Scientist: The target is an HTH cro/C1-type domain-containing protein from Rhodoblastus, or one domain of it: MHALNSIDVQVGTCLRKMRFQRGWFVHTLAKAIGVTSARLLEFESGETRIEPRIMSEMCRALGVPPSAFFAWIPNGSMNATPARHKLDAA

The starting minibinder has 85 residues: MTKEELLRLIDEDLREFLEEVEKVKRENPNFSEESVRFFKLAAEEYMESLREKVKKRPVEEVLGMLDIFMNNAMRYLKAYGESLR

In silico complex, binder last:
């Protein structure tokens, strides 16, 4: 049983990848969004949940849409509960 | 499935997600209007991008993208709501 919430780890991994794709160091993004480098590392590791307000600031700094935090491919989550129940409309 | 069926599913999933945002907001006094706007914007923007992709991409690919978003966003929304209690 892990102490970290898996969704926070996955979102944090997504954040780190977006920062890398931008070519930014941790301190660069941290300064842009007004947090410490230590706090940013906590976000990227999933140790601390990124609240929506901070996600908004990250989106502006990184130049990504808000949906970028949710469009990553989760490991093994394709067997999660899908919302599909109405594929036969006609 | 057809492209028309996928477009309808995108609309249905958007409605379902927005209803869940409102439910979480009702259940959690600390769930702010700013958070509502963030989740709504994320979902509305993404679903619009999927509607555009339906025109150019295989149905299976776009359906997969829809499923990924719904799973990730729903999980995050519920986890965030629980953290406010």
């Amino acid at each position: 049983m892990h102490a970290l919430n898996s969704i926070d780890v996955q979102v944090g991994t997504c954040l780190r990848k977006m920062r890398f794709q931008r070519g930014w160091f941790v301190h660069t993004l941290a300064k842009a969004i007004g947090v410490t480098s230590a706090r940013l590392l906590e976000f990227e590791s999933g140790e601390t949940r990124i609240e929506p307000r901070i996600m908004s600031e990250m989106c502006r700094a990184l130049g990504v849409p808000p949906s970028a935090f949710f469009a990553w491919i989760p490991n093994g989550s394709m067997n999660a509960t899908p919302a599909r129940h109405k594929l036969d409309a006609a | 499935m057809t492209k028309e069926e996928l477009l309808r599913l995108i609309d249905e999933d958007l409605r379902e997600f927005l209803e869940e945002v409102e439910k979480v907001k009702r259940e959690n006094p600390n769930f702010s209007e700013e958070s509502v706007r963030f989740f709504k914007l994320a979902a509305e923007e993404y679903m619009e991008s999927l509607r555009e992709k339906v025109k150019k991409r295989p149905v299976e690919e776009v359906l997969g993208m829809l499923d990924i978003f719904m799973n990730n966003a729903m999980r995050y929304l519920k986890a965030y709501g629980e953290s406010l209690r």

Where do they meet?

Colleague: Binder helices 2 and 3 cover the target's Pro52, Met55, Pro66 and Phe70. Helix 3 also reaches the target's Ser6, Gln10 and Arg49, and helices 1 and 3 form salt bridges with its Arg84. All structures and binding changes here are computed, with no measurement to confirm them.

Scientist: After p.Glu16Gln + p.Tyr46Phe + p.Ile68Lys + p.Ala79Gly, does the binder bind more or less avidly?

Colleague: Much less avidly, the prediction says. The binder shifts, and Lys68 keeps target Ile73 but loses the Ala71 contact that isoleucine made. Gly79 gives up alanine's backbone hydrogen bond to target Arg49 and may also loosen the helix.

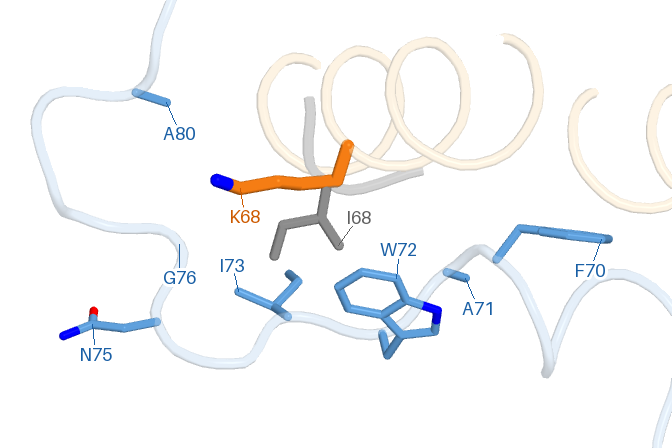
The p.Ile68Lys mutation near target Ala71 and Ile73, with the old side chain gray, the new one orange and target residues blue. Throughout, dashed lines are the polar contacts of just the one model drawn; the text follows the consensus of the predictions, so the two can differ.

Scientist: Is binding lost with p.Leu66Asp + p.Phe69Ser + p.Asn72Met + p.Tyr76Met?

Colleague: Yes, predicted binding declines sharply, and the pose moves. Ser69 lacks the ring that lay against target Ser67 and Phe70. Both methionines touch target Phe70, but their side chains cannot replace the hydrogen bonds that Asn72 and Tyr76 made to the target's backbone.

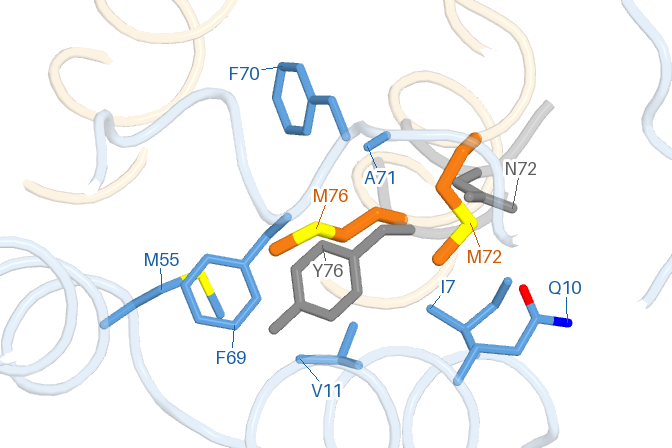
The p.Tyr76Met and p.Asn72Met mutations near target Gln10, Met55 and Phe70.

Scientist: Is the p.Met1Ile + p.Glu5Gln + p.Glu45Asn + p.Arg75Lys variant a stronger binder than the parent sequence, or a weaker one?

Colleague: A weaker one, as modelled. Lys75 keeps the charge and the contact with target Ile7, but not arginine's hydrogen bonds to Ser6 and Gln10, which may need the broad guanidinium group. Ile1 also loses methionine's contact with target Leu87.

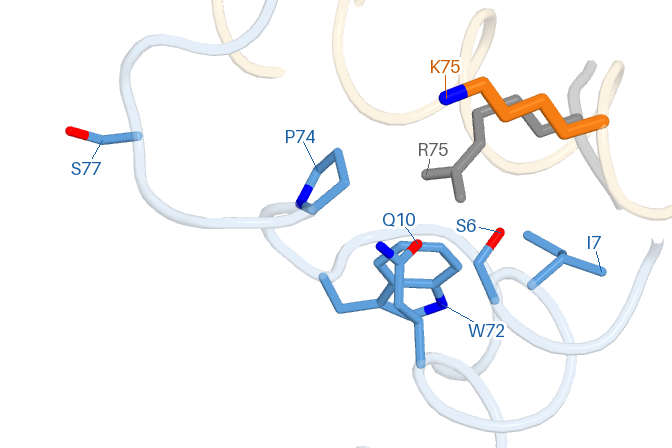
The p.Arg75Lys mutation near target Ser6, Ile7 and Gln10.

Scientist: Does p.Leu63Phe + p.Phe69Val + p.Asn71Glu make binding more or less avid?

Colleague: Less avid, by prediction. The smaller Val69 still touches target Phe70 but trades Ser67 for Ala71, while Phe63 and Glu71 find no stable partner. The binder shifts, breaking its Asp13 salt bridge to target Arg84.

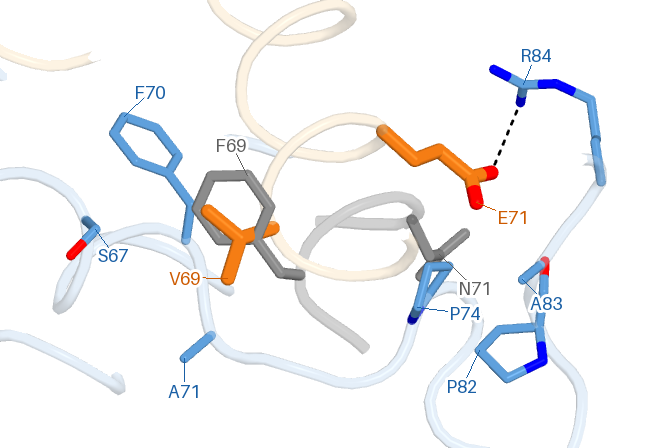
The p.Phe69Val and p.Asn71Glu mutations near target Ser67, Phe70 and Ala71.

Scientist: Do we lose binding with p.Glu45Asp + p.Asn72Gly + p.Ala73Tyr?

Colleague: Yes, a steep decline is predicted, and no reliable pose emerges, so the new contacts are unknown. Glycine removes the amide that bonded to the backbone of target Phe70 and Trp72. Tyrosine may be too large where alanine met Phe70.

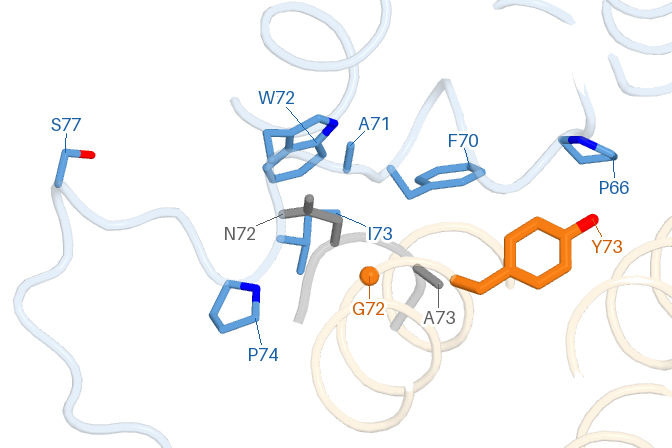
The p.Asn72Gly and p.Ala73Tyr mutations near target Phe70 and Trp72.

Scientist: Which describes p.Glu45Asn + p.Leu66Phe + p.Arg75Met + p.Ala79Gly, a stronger binder or a weaker one?

Colleague: A far weaker one, computationally, again with an uncertain placement. I can only infer that methionine cannot sustain arginine's hydrogen bonds to target Ser6 and Gln10, and that glycine destabilizes the helix beside target Arg49.

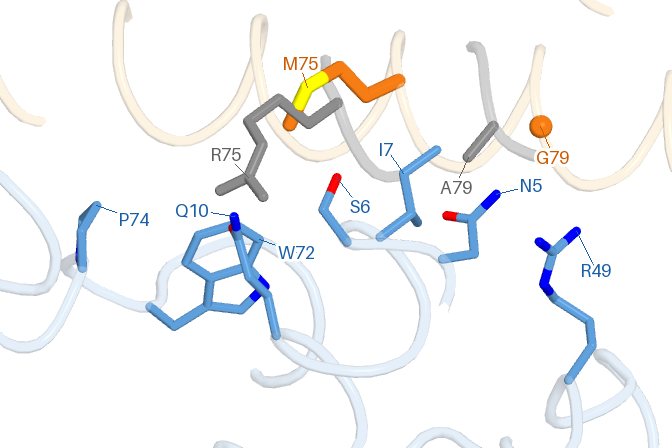
The p.Arg75Met and p.Ala79Gly mutations near target Ser6, Gln10 and Arg49.

Scientist: After p.Asp13Tyr + p.Asp67Glu + p.Met70Arg + p.Tyr76Trp, is binding more or less avid?

Colleague: Less avid, in the model. Trp76 reaches further hydrophobic target residues, including Val11 and Trp72, but loses tyrosine's hydrogen bond to the Ile50 backbone. The pose shifts, and the aspartates' salt bridges to target Arg84 disappear, even though Glu67 keeps the charge.

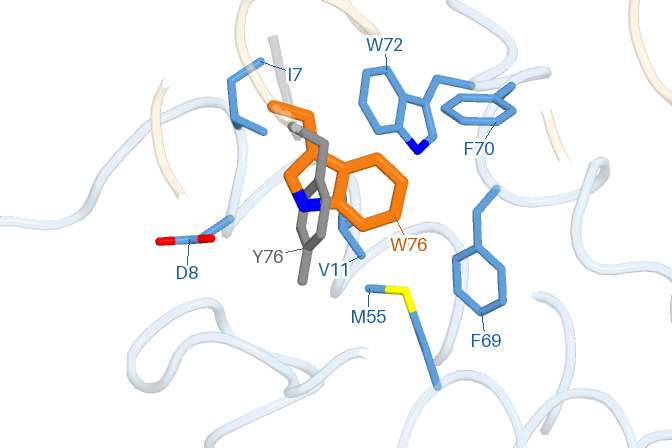
The p.Tyr76Trp mutation near target Val11, Met55, Phe70 and Trp72.

Scientist: Is binding lost with p.Ala73Ile + p.Ala79Glu + p.Tyr80Phe?

Colleague: Yes, it is expected to decline. Glu79 adds a salt bridge to target Arg49 and a hydrogen bond to Asn5, but Phe80 loses tyrosine's contact with Arg49. The binder's Asn72 also lets go of target Trp72, and its Arg75 of Gln10. The bulkier Ile73 may be nudging the helix away from target Phe70.

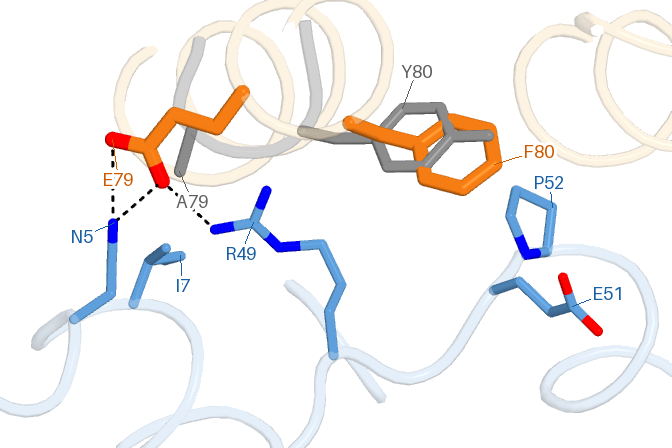
The p.Tyr80Phe and p.Ala79Glu mutations near target Asn5, Arg49 and Pro52.

Scientist: Is p.Glu12Ala + p.Ser35Gln + p.Phe69Tyr + p.Asn71Tyr stronger or weaker than the parent sequence?

Colleague: Much weaker, by prediction. Gln35 and Tyr69 keep their predecessors' partners, and Tyr71 gains target Pro82. However, binder Leu41 comes off target Pro66, and binder Ala42 off Phe70. Tyr69's hydroxyl may suit this largely nonpolar spot poorly, though the contacts hardly explain so large a drop.

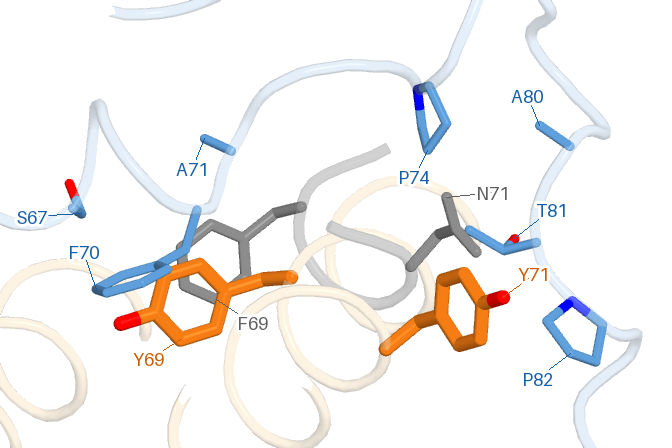
The p.Phe69Tyr and p.Asn71Tyr mutations near target Ser67, Phe70 and Pro82.

Scientist: With p.Ile68Phe + p.Phe69Tyr + p.Ala79Tyr + p.Tyr80Phe, does it bind more or less avidly?

Colleague: Far less avidly, the modelling suggests. Phe68 swaps target Ala71 for Pro74, and Tyr79 hydrogen-bonds to target Asp8 and Arg49. Meanwhile, binder Arg75 loses its bonds to Ser6 and Gln10, so the added bulk may be displacing a useful neighbour.

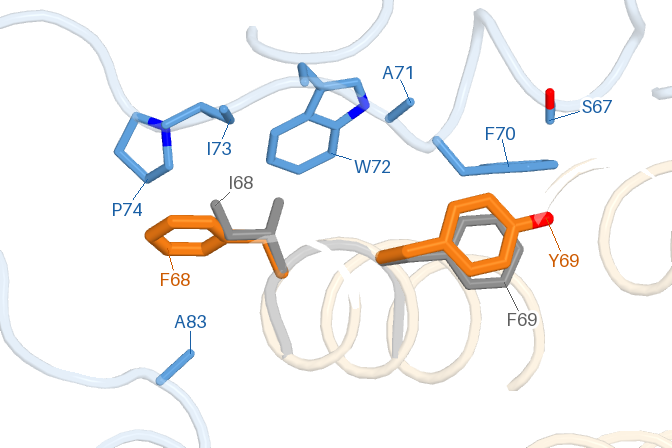
The p.Ile68Phe and p.Phe69Tyr mutations near target Phe70, Ile73 and Pro74, with the old binder laid onto the new pose.

Scientist: Does p.Met1Ile + p.Glu5Tyr + p.Ala73His + p.Arg75Ile cost us binding?

Colleague: Yes, computed binding falls a long way. Ile75 touches target Ile7 but has no polar group for Ser6 or Gln10. His73 meets target Phe70 as alanine did, but may crowd it, since binder helix 2 loses contacts with Pro66, Phe70 and Ala71.

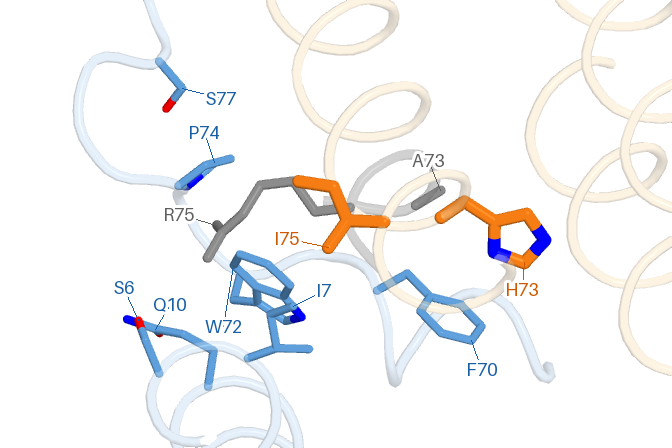
The p.Arg75Ile and p.Ala73His mutations near target Ser6, Gln10 and Phe70.

Scientist: Which better describes p.Phe39Leu + p.Tyr46Phe + p.Met65Gln, stronger or weaker?

Colleague: Much stronger, as predicted, so this becomes the parent sequence. Phenylalanine at 39 touched only target Pro52, whereas leucine reaches Phe70 too. Binder Phe38 trades target Phe70 for Cys59, and binder Tyr76 trades Ile7 for Pro52. Phe46 keeps target Ser67 and Ala71 without the hydroxyl, and Gln65 makes no lasting contact.

Leucine may let helix 2 sit more snugly, but no mutation is isolated here, and p.Tyr46Phe also appeared in a variant predicted to be much weaker.

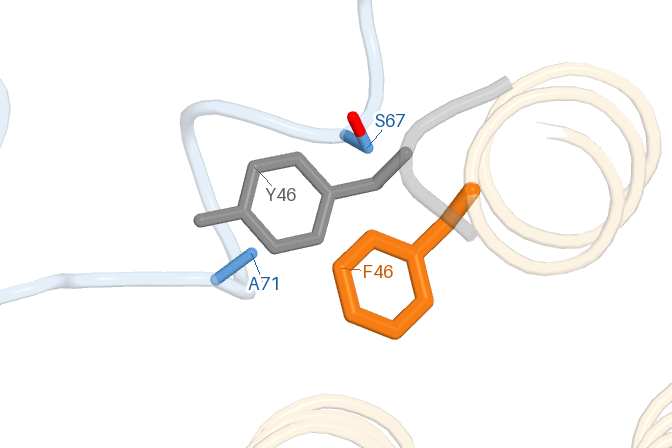
The p.Tyr46Phe mutation near target Ser67 and Ala71.

Scientist: After p.Glu19Arg + p.Val24Ile + p.Phe31Met + p.Glu60Ser, is binding more or less avid?

Colleague: More avid, the prediction says, and these mutations join the parent sequence. None of these positions steadily touches the target before or after, so contacts don't explain the gain. The binder's own packing or charge could be involved.

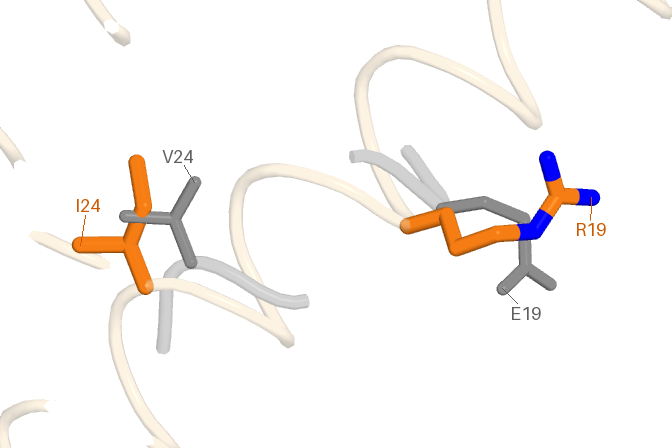
The p.Glu19Arg and p.Val24Ile mutations, with no target residue close enough to draw.

Scientist: Is binding lost with p.Leu39Val + p.Gly64Glu + p.Phe69Met + p.Asn72Trp?

Colleague: Yes, the predicted loss is large. The shorter Val39 no longer reaches target Phe70, and Met69 only grazes it. Trp72 on the binder lies against target Ile7 and Ile73, abandoning asparagine's backbone hydrogen bonds. Together, these changes seem to undo the fit around Phe70.

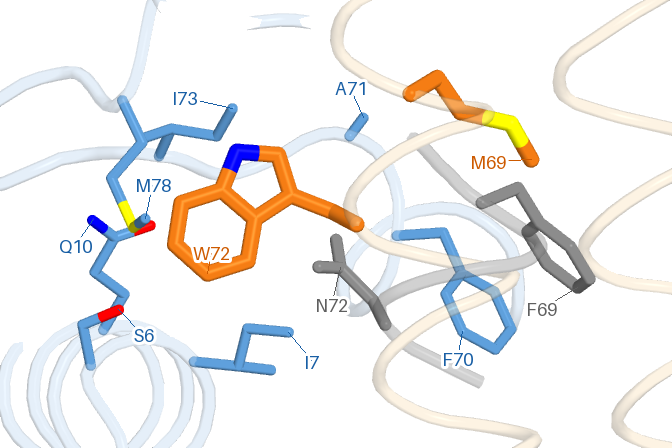
The p.Asn72Trp and p.Phe69Met mutations near target Ile7, Phe70 and Ile73.

Scientist: Is the p.Leu39Tyr + p.Gln65Met + p.Arg75Gln variant stronger or weaker than the parent sequence?

Colleague: Far weaker, as modelled. Tyr39 keeps target Pro52 but loses Phe70, and the binder shifts. Gln75 is polar yet bonds to neither target Ser6 nor Gln10, perhaps because it is shorter than arginine.

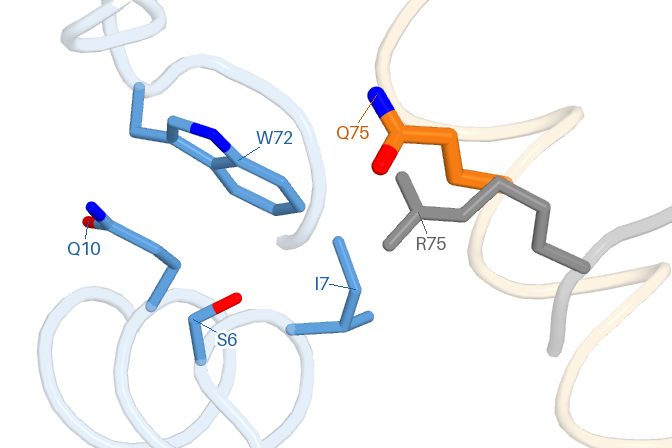
The p.Arg75Gln mutation near target Ser6, Ile7 and Gln10.

Scientist: After p.Gln65Tyr + p.Asn72Asp + p.Ala73Leu, does it bind more or less avidly?

Colleague: Much less avidly, by prediction. Asp72 bonds to target Gln10 instead of the Phe70 and Trp72 backbone, plausibly because it lacks asparagine's hydrogen-bond donor. Tyr65 gains target Ile73, but the pose shifts and binder Leu39 and Ala42 lose Phe70, which the larger Leu73 may be crowding.

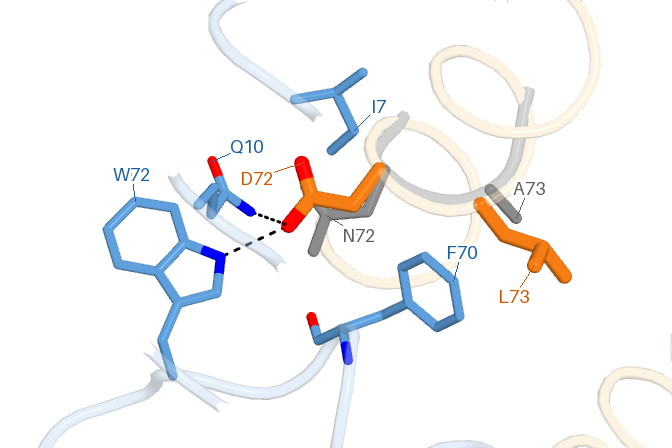
The p.Asn72Asp and p.Ala73Leu mutations near target Gln10, Phe70 and Trp72, with the old binder laid onto the new pose.

Scientist: Which design comes out best overall?

Colleague: The one carrying p.Glu19Arg + p.Val24Ile + p.Phe31Met + p.Phe39Leu + p.Tyr46Phe + p.Glu60Ser + p.Met65Gln. It is predicted to bind far better than the starting design, with a confidently modelled interface: MTKEELLRLIDEDLREFLREVEKIKRENPNMSEESVRFLKLAAEEFMESLREKVKKRPVSEVLGQLDIFMNNAMRYLKAYGESLR

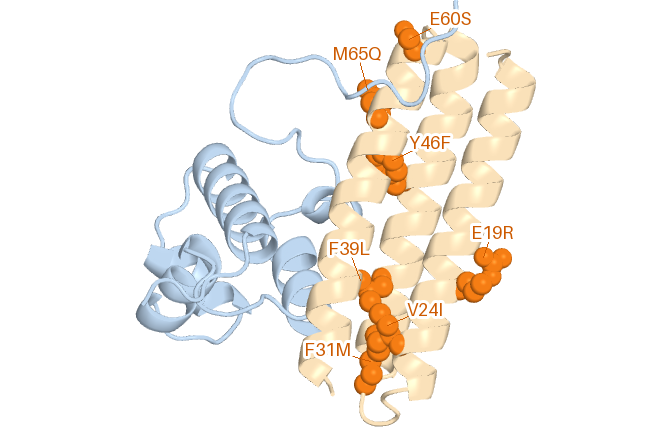
The whole final complex, with the target pale blue, the binder pale orange and side chains that differ from the start as orange spheres.

Scientist: So what does this target want from a binder?

Colleague: The predictions favor a close hydrophobic fit over the target's Pro52, Met55, Pro66 and Phe70. The binder supplies it with aromatic rings at 38, 46, 69, 76 and 80, leucine at 39, and small alanines at 42 and 73.

They also favor precisely placed polar groups. Binder Asn72 and Tyr76 bond to the target's backbone, Arg75 bridges its Ser6 and Gln10, and Asp13 and Asp67 pair with its Arg84. Ala79 lies beside target Arg49.

Because the mutations come in groups, these preferences are inferences. Still, the predictions argue against enlarging Ala73, putting glycine or a bulky residue at 79, and replacing Phe69, Asn72, Arg75 or Tyr76, even with similar residues. They also discourage adding contacts at the edge at the expense of the existing hydrogen bonds or the fit around target Phe70.